Tuning a minibinder against a Holdemania acyl carrier protein

The target, an acyl carrier protein from Holdemania: METFELLRSLLAEKVKDEVEITPRTNLRELGIDSVDLVEILLNFEEKMNLTFEDEAMLKLSTVQDVLDLSQEISN

The starting design, an 81-residue minibinder: SEEELRIQLEEIKEFLGSERLRRMPHRQKEQLLDRLDRILEKIKPSLGPDQKDLAELIEEIIRMVEEKQEEAAREEEEENQ

Modelled complex:
Amino acid sequence: METFELLRSLLAEKVKDEVEITPRTNLRELGIDSVDLVEILLNFEEKMNLTFEDEAMLKLSTVQDVLDLSQEISN
Amino acid sequence: SEEELRIQLEEIKEFLGSERLRRMPHRQKEQLLDRLDRILEKIKPSLGPDQKDLAELIEEIIRMVEEKQEEAAREEEEENQ
């Protein structure tokens, strides 16, 4: 999936451990802080040409949550 | 949860005083600060009257974000002159 691979690559740039990133992966368990996550999501928004609701960005829990939200917006 | 939010807020506060922000490319810095400001402004009215400590923390962080936005704007003006 192209969307997942993009998100995975952006996350991998910030993650310091060699951790497998899957749709089930919890974003907070990757060892990135809240600023890292917002920065990653901003890059994702730019590359996907979409904008998440501001409130939603702090409530995202897993990689799949980001994918689901992006699909909802794109549809 | 309230504890998760407090941790997130403290991470943002630490970032605002950090070398990481200072070294960030101008465009990325402006985008990030603008987004953080908007997120914090959306969280603030959702707090109840018994969450005064969190409300005060958010207000402090919003002021810090706005201060950094003003600094970034001055840097941009210098580059365009």

The site on the target was mostly helical. It combined hydrophobic residues (Val35, Val38, Leu42, Met57, Leu58) with many acidic ones (Asp33, Asp36, Glu39, Glu45, Asp54, Glu55), along with Ser34 and the basic Lys14 and Arg28. The binder met it with its first three helices.

Every structure and binding outcome here was computed, and nothing was measured. Each variant was made from the best design so far, called the baseline, and compared with it.

1. For the H26G/E41I/I58A variant, the predicted affinity held steady. None of these binder positions, in helices 3 and 4, made a lasting target contact before or after mutation, which probably explains the tolerance. The starting design remained the baseline.

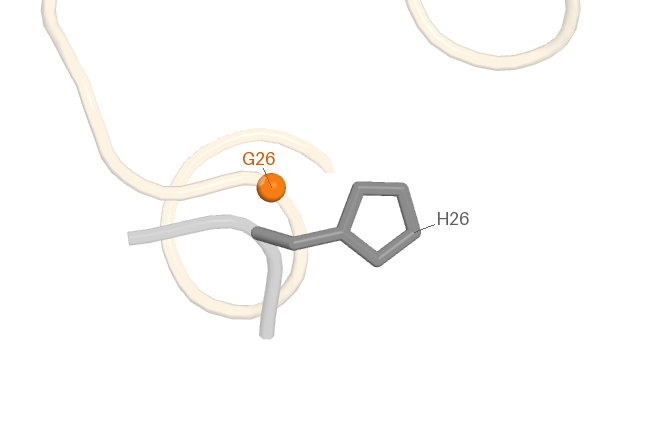
H26G, with no target residue near enough to draw; close-ups show old side chains in gray, new ones in orange and target residues in blue. In every panel, a dashed line is a polar contact in that particular model; the text counts only contacts that most of the models share.

2. Following R35G/K42T, the target was predicted to be bound far worse than by the baseline. In helix 3, Arg35 had formed salt bridges with target Glu45 and Asp54, hydrogen-bonded to the Phe52 backbone and rested against Leu42 and Met57. Glycine only grazed Leu42. Binder Thr42 gained a hydrogen bond to target Asp54 in place of lysine's contact with Glu55, apparently too little compensation.

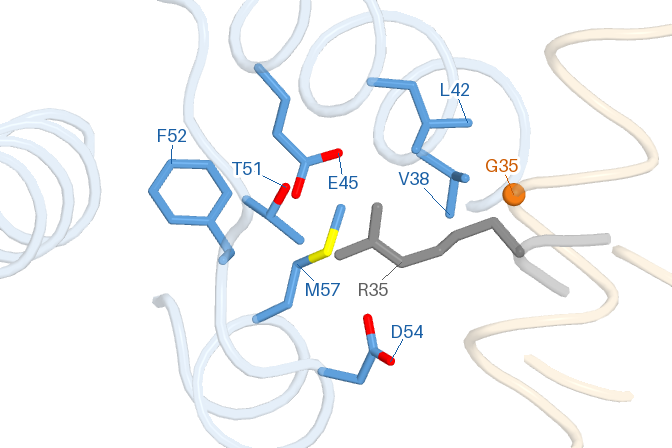
R35G beside target Leu42, Glu45, Phe52, Asp54 and Met57.

3. The I12P/R20Q variant looked like a far worse binder than the baseline in the prediction. It could not be placed reliably on the target, leaving its contacts unknown. Glutamine lacks the charge that had paired Arg20, in helix 2, with target Asp33, Asp36 and Glu39, and proline may have distorted helix 1.

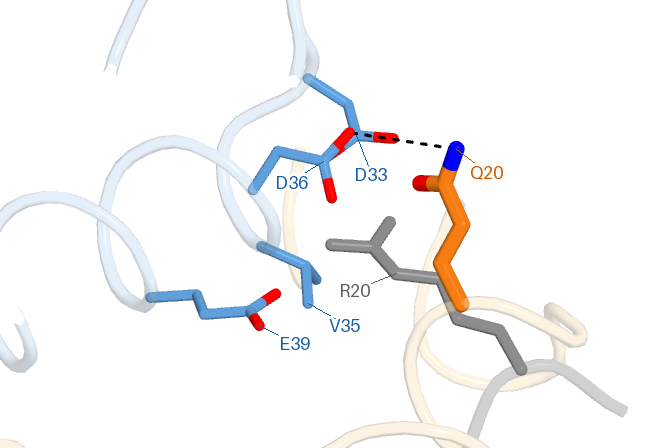
R20Q with target Asp33, Val35, Asp36 and Glu39.

4. The expected effect of F15S/R20M/K42I on affinity was detrimental. Binder Ser15 still touched target Val35 and added a hydrogen bond to Asp33, while binder Ile42 lay against target Asp54, Glu55 and Leu58. Met20, however, lost arginine's salt bridges, which may have outweighed those gains.

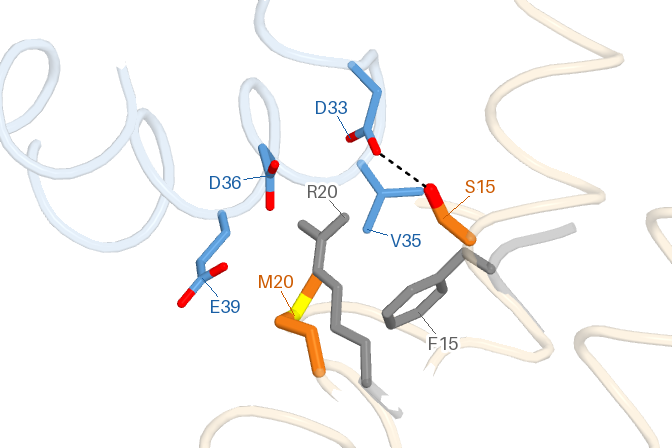
R20M and F15S near target Asp33, Val35, Asp36 and Glu39.

5. For Q8R/R35I/R38H, the computed affinity declined sharply. Binder Ile35 retained only the contact with target Leu42, and His38 touched target Asp54 without the former salt bridge. Arg8 found hydrogen bonds to the target backbone but sat near the target's like-charged Arg28. Both lost attraction and added repulsion could have contributed.

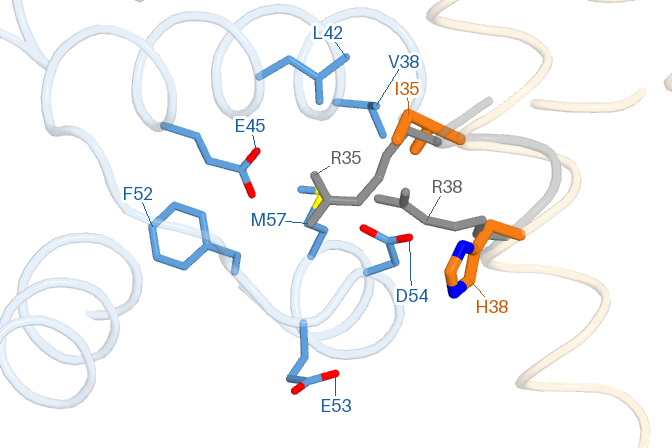
R35I and R38H facing target Leu42, Glu45, Asp54 and Met57.

6. After Q8F/E11R/L32I, the target was expected to be bound worse than by the baseline. In helix 1, Arg11 gained a salt bridge to target Asp33 but gave up glutamate's hydrogen bonds to Ser34. Phe8 stayed against that serine, and binder Ile32 kept target Leu42 but lost Val38. An extra charge pair seemed unable to offset the losses.

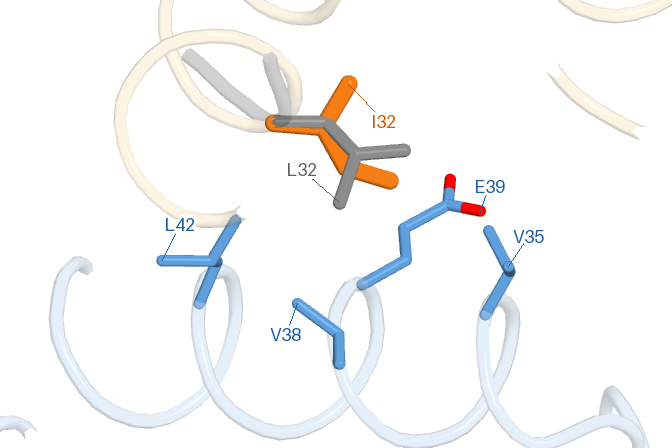
L32I among target Val35, Val38, Glu39 and Leu42.

7. As modelled, I7L/I58A looked like a better binder than the baseline. Leu7, in helix 1, only brushed target Arg28, and binder Ala58 made no stable contact. Elsewhere, binder Gln8 settled against target Leu58 as binder Ile43 left it, and binder Ile39 reached target Val38. These small shifts did not clearly explain the gain. Both mutations were carried forward into the new baseline.

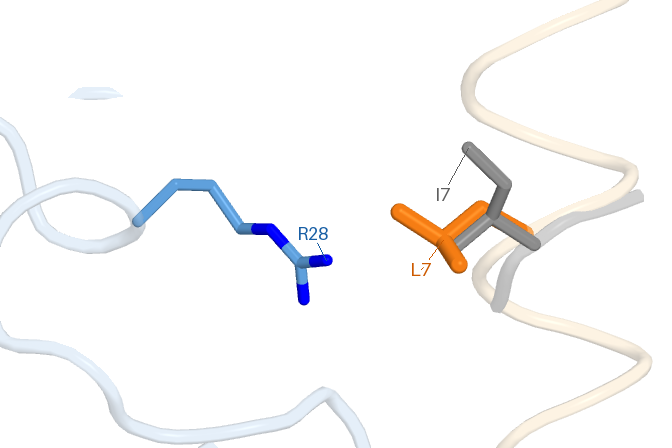
I7L next to target Arg28.

8. The predicted effect of R20T/R35F/R38Y on affinity was strongly detrimental. No dependable binding arrangement emerged. The replaced arginines had paired with target Asp36, Glu39, Glu45 and Asp54, so neutral side chains probably removed much of the attraction to this acidic surface.

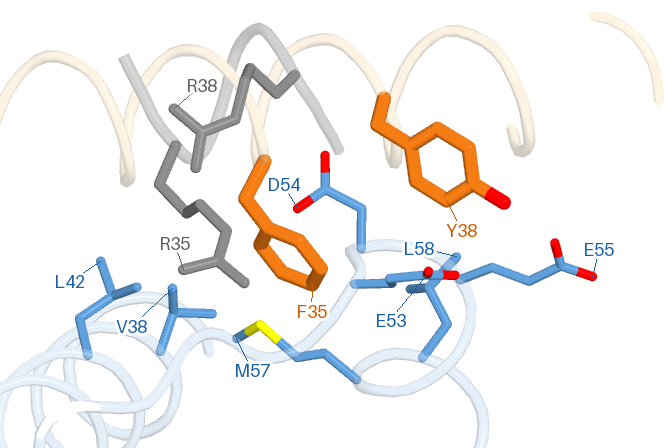
R35F and R38Y with target Val38, Leu42, Asp54 and Met57.

9. For E11I/L36A/I39F, the modelled affinity fell steeply. The binder's position became uncertain. Isoleucine could not reproduce Glu11's hydrogen bonds to target Ser34 or its salt bridge, in this baseline, to Arg28. Shrinking binder Leu36 and enlarging Ile39 may also have spoiled the fit around target Val38.

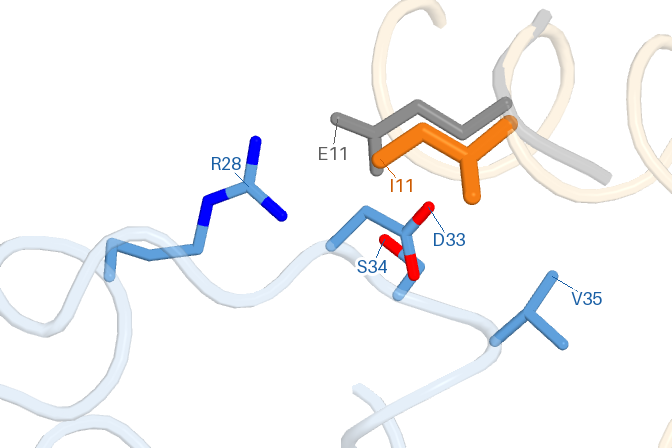
E11I, laid onto the earlier design's pose, with target Arg28, Asp33, Ser34 and Val35.

10. Following Q8N/R20V, predicted binding was weaker than for the baseline. Asn8 kept the hydrogen bond to the target's Leu58 backbone and added others to Arg28 and Ser34. Val20, short and uncharged, made no lasting contact, so the missing salt bridges to target Asp36 and Glu39 were a plausible cost.

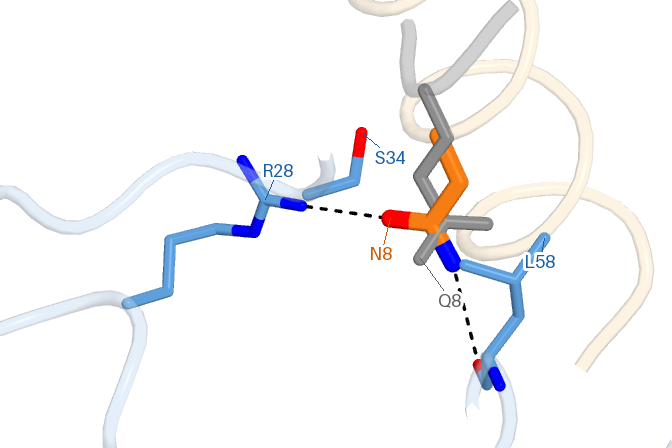
Q8N beside target Arg28, Ser34 and Leu58.

11. The E11R/Q31R/R38Q variant looked like a much worse binder than the baseline in the computation. Binder Arg31 gained a salt bridge to target Glu46, but Arg11 only skimmed target Ser34, and Gln38 hardly reached target Asp54. The new pairing apparently could not replace polar links lost from both helices 1 and 3.

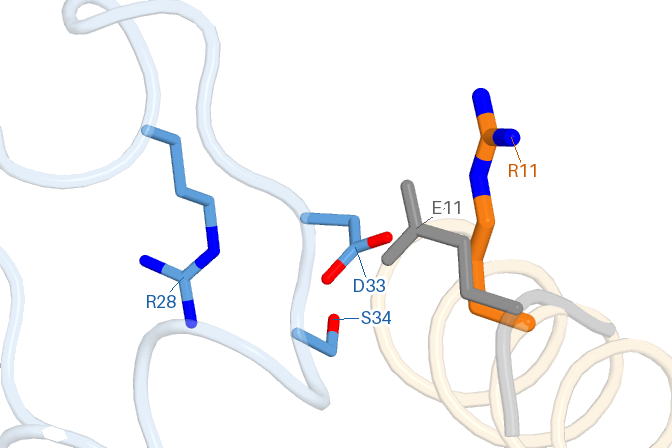
E11R near target Arg28, Asp33 and Ser34.

12. The computed effect of Q8N/R35M on affinity was highly unfavorable. Asn8 again made hydrogen bonds. Binder Met35 nestled against target Val38, Leu42 and Met57 but lost arginine's salt bridges and backbone hydrogen bond, and neighboring hydrophobic contacts dropped away too. This suggested that a greasy chain was not enough at binder position 35, though the mutation was not tested alone.

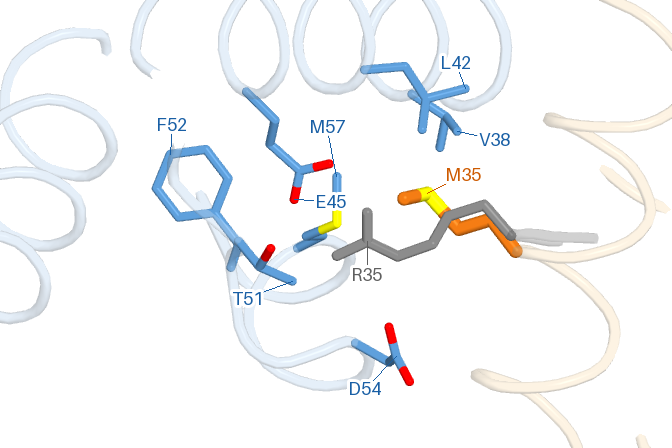
R35M among target Val38, Leu42, Glu45, Asp54 and Met57.

13. For E11R/F15M/L36N, the predicted affinity dropped a long way. The complex was too uncertain to read contacts from. The mutations reversed Glu11's charge, removed the aromatic ring lying on target Val35 and put a polar group where leucine had met target Val38. Any of these could have hurt.

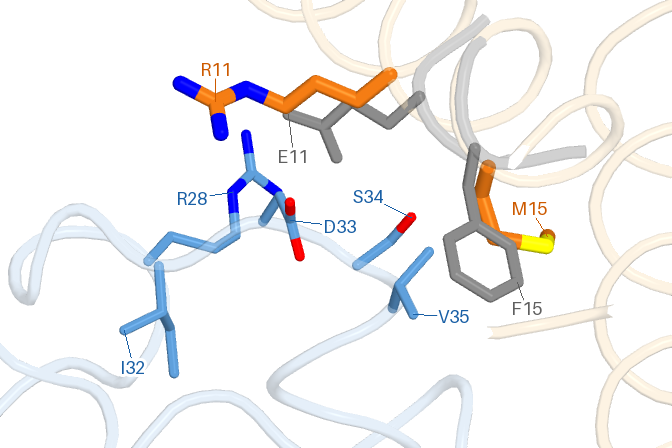
E11R and F15M with target Arg28, Asp33, Ser34 and Val35.

14. With Q8M/E11R, the target was expected to be held less well than by the baseline. Met8 touched target Ser34 but lost the hydrogen bond to the Leu58 backbone. Arg11 leaned on target Asp33 without glutamate's bonds to Arg28 and Ser34. Despite the target's overall acidity, this corner seemed to prefer an acidic partner.

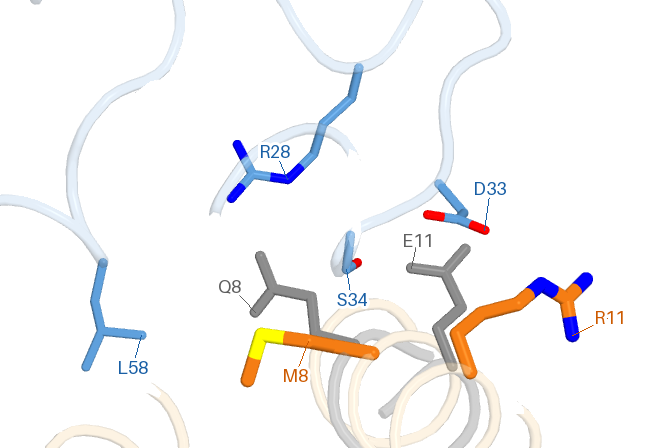
E11R and Q8M facing target Arg28, Asp33, Ser34 and Leu58.

15. In the prediction, E4M/D37H/K68R looked like a better binder than the baseline. Met4, early in helix 1, lay against target Arg28, whereas glutamate had made no consistent contact. A flexible nonpolar chain can suit arginine's hydrocarbon stem. Binder His37 and Arg68 had no stable target contacts, although indirect contributions could not be excluded. All three mutations joined the baseline.

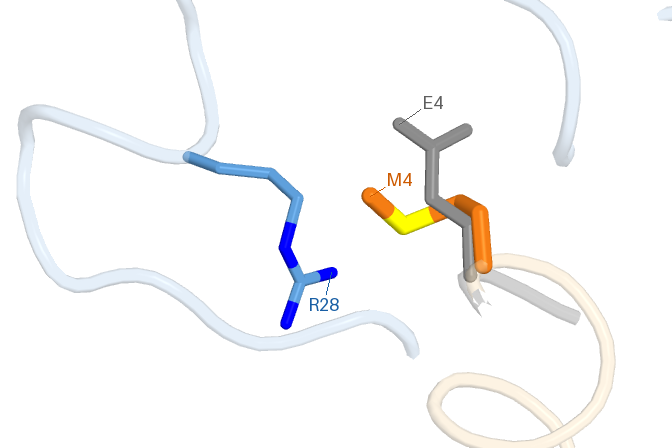
E4M next to target Arg28.

16. The expected effect of L7Y/E11A/L32R on affinity was severely detrimental. No trustworthy placement was found. Alanine removed the group that had bonded to target Arg28 and Ser34, and binder Arg32 brought charge where leucine had touched target Val38. Both were plausible liabilities, while the role of the bulkier Tyr7 was unclear.

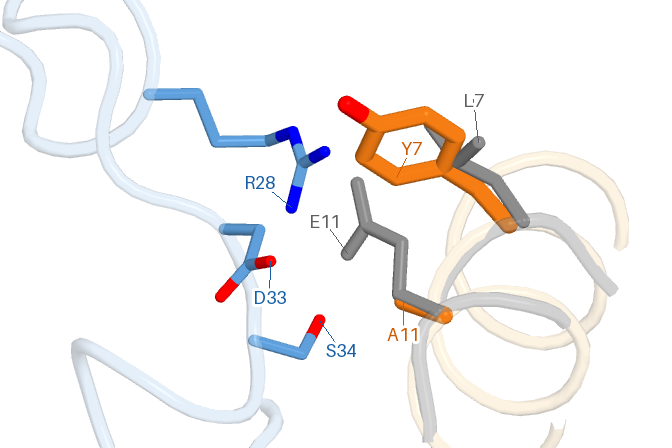
E11A and L7Y, laid onto the earlier design's pose, with target Arg28, Asp33 and Ser34.

17. For R35F/I39S, the computed affinity declined greatly. Binder Phe35 contacted target Val38 and Leu42 but made none of arginine's polar bonds. Binder Ser39 hydrogen-bonded to the target's Asp54 backbone while giving up isoleucine's packing against Val38, Met57 and Leu58. Helix 3 probably suffered from losing charge pairing and hydrophobic coverage together.

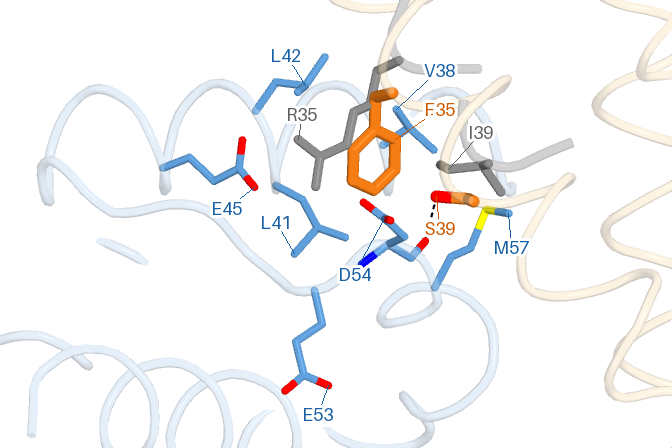
R35F and I39S among target Val38, Leu42, Glu45, Asp54 and Met57.

The best design was variant 15, which carried E4M/I7L/D37H/I58A/K68R and was predicted to bind far better than the start.

Its sequence: SEEMLRLQLEEIKEFLGSERLRRMPHRQKEQLLDRLHRILEKIKPSLGPDQKDLAELAEEIIRMVEERQEEAAREEEEENQ

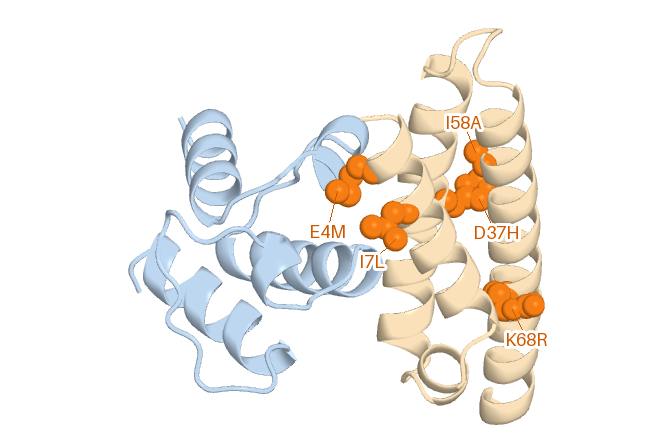
The whole final complex, with the target in pale blue, the binder in pale orange and side chains that differ from the start as orange spheres.

The predictions favored a binder that covered the target's hydrophobic residues while pairing arginines with its acids. Binder Arg35 did both, lying on target Leu42 and Met57 and reaching Glu45, Asp54 and the Phe52 backbone. Binder Arg20 paired with target Asp36 and Glu39, and binder Arg38 with target Asp54. Nonpolar coverage came from Phe15 on target Val35 and from binder Leu32, Leu36 and Ile39 around target Val38. In helix 1, the preference was for specific polar partners: Glu11 for target Arg28 and Ser34, and Gln8 for the target's Leu58 backbone.

Mutations always came in groups, so individual roles remained inferences. Still, every variant that replaced binder Glu11, Arg20 or Arg35 fared worse. The predictions argued against neutralizing those arginines, making position 11 positive simply because the target is acidic, or putting polar side chains into the hydrophobic contacts. They favored keeping that core intact and adjusting its margins, as in the variants that brought nonpolar Met4 and Leu7 near target Arg28.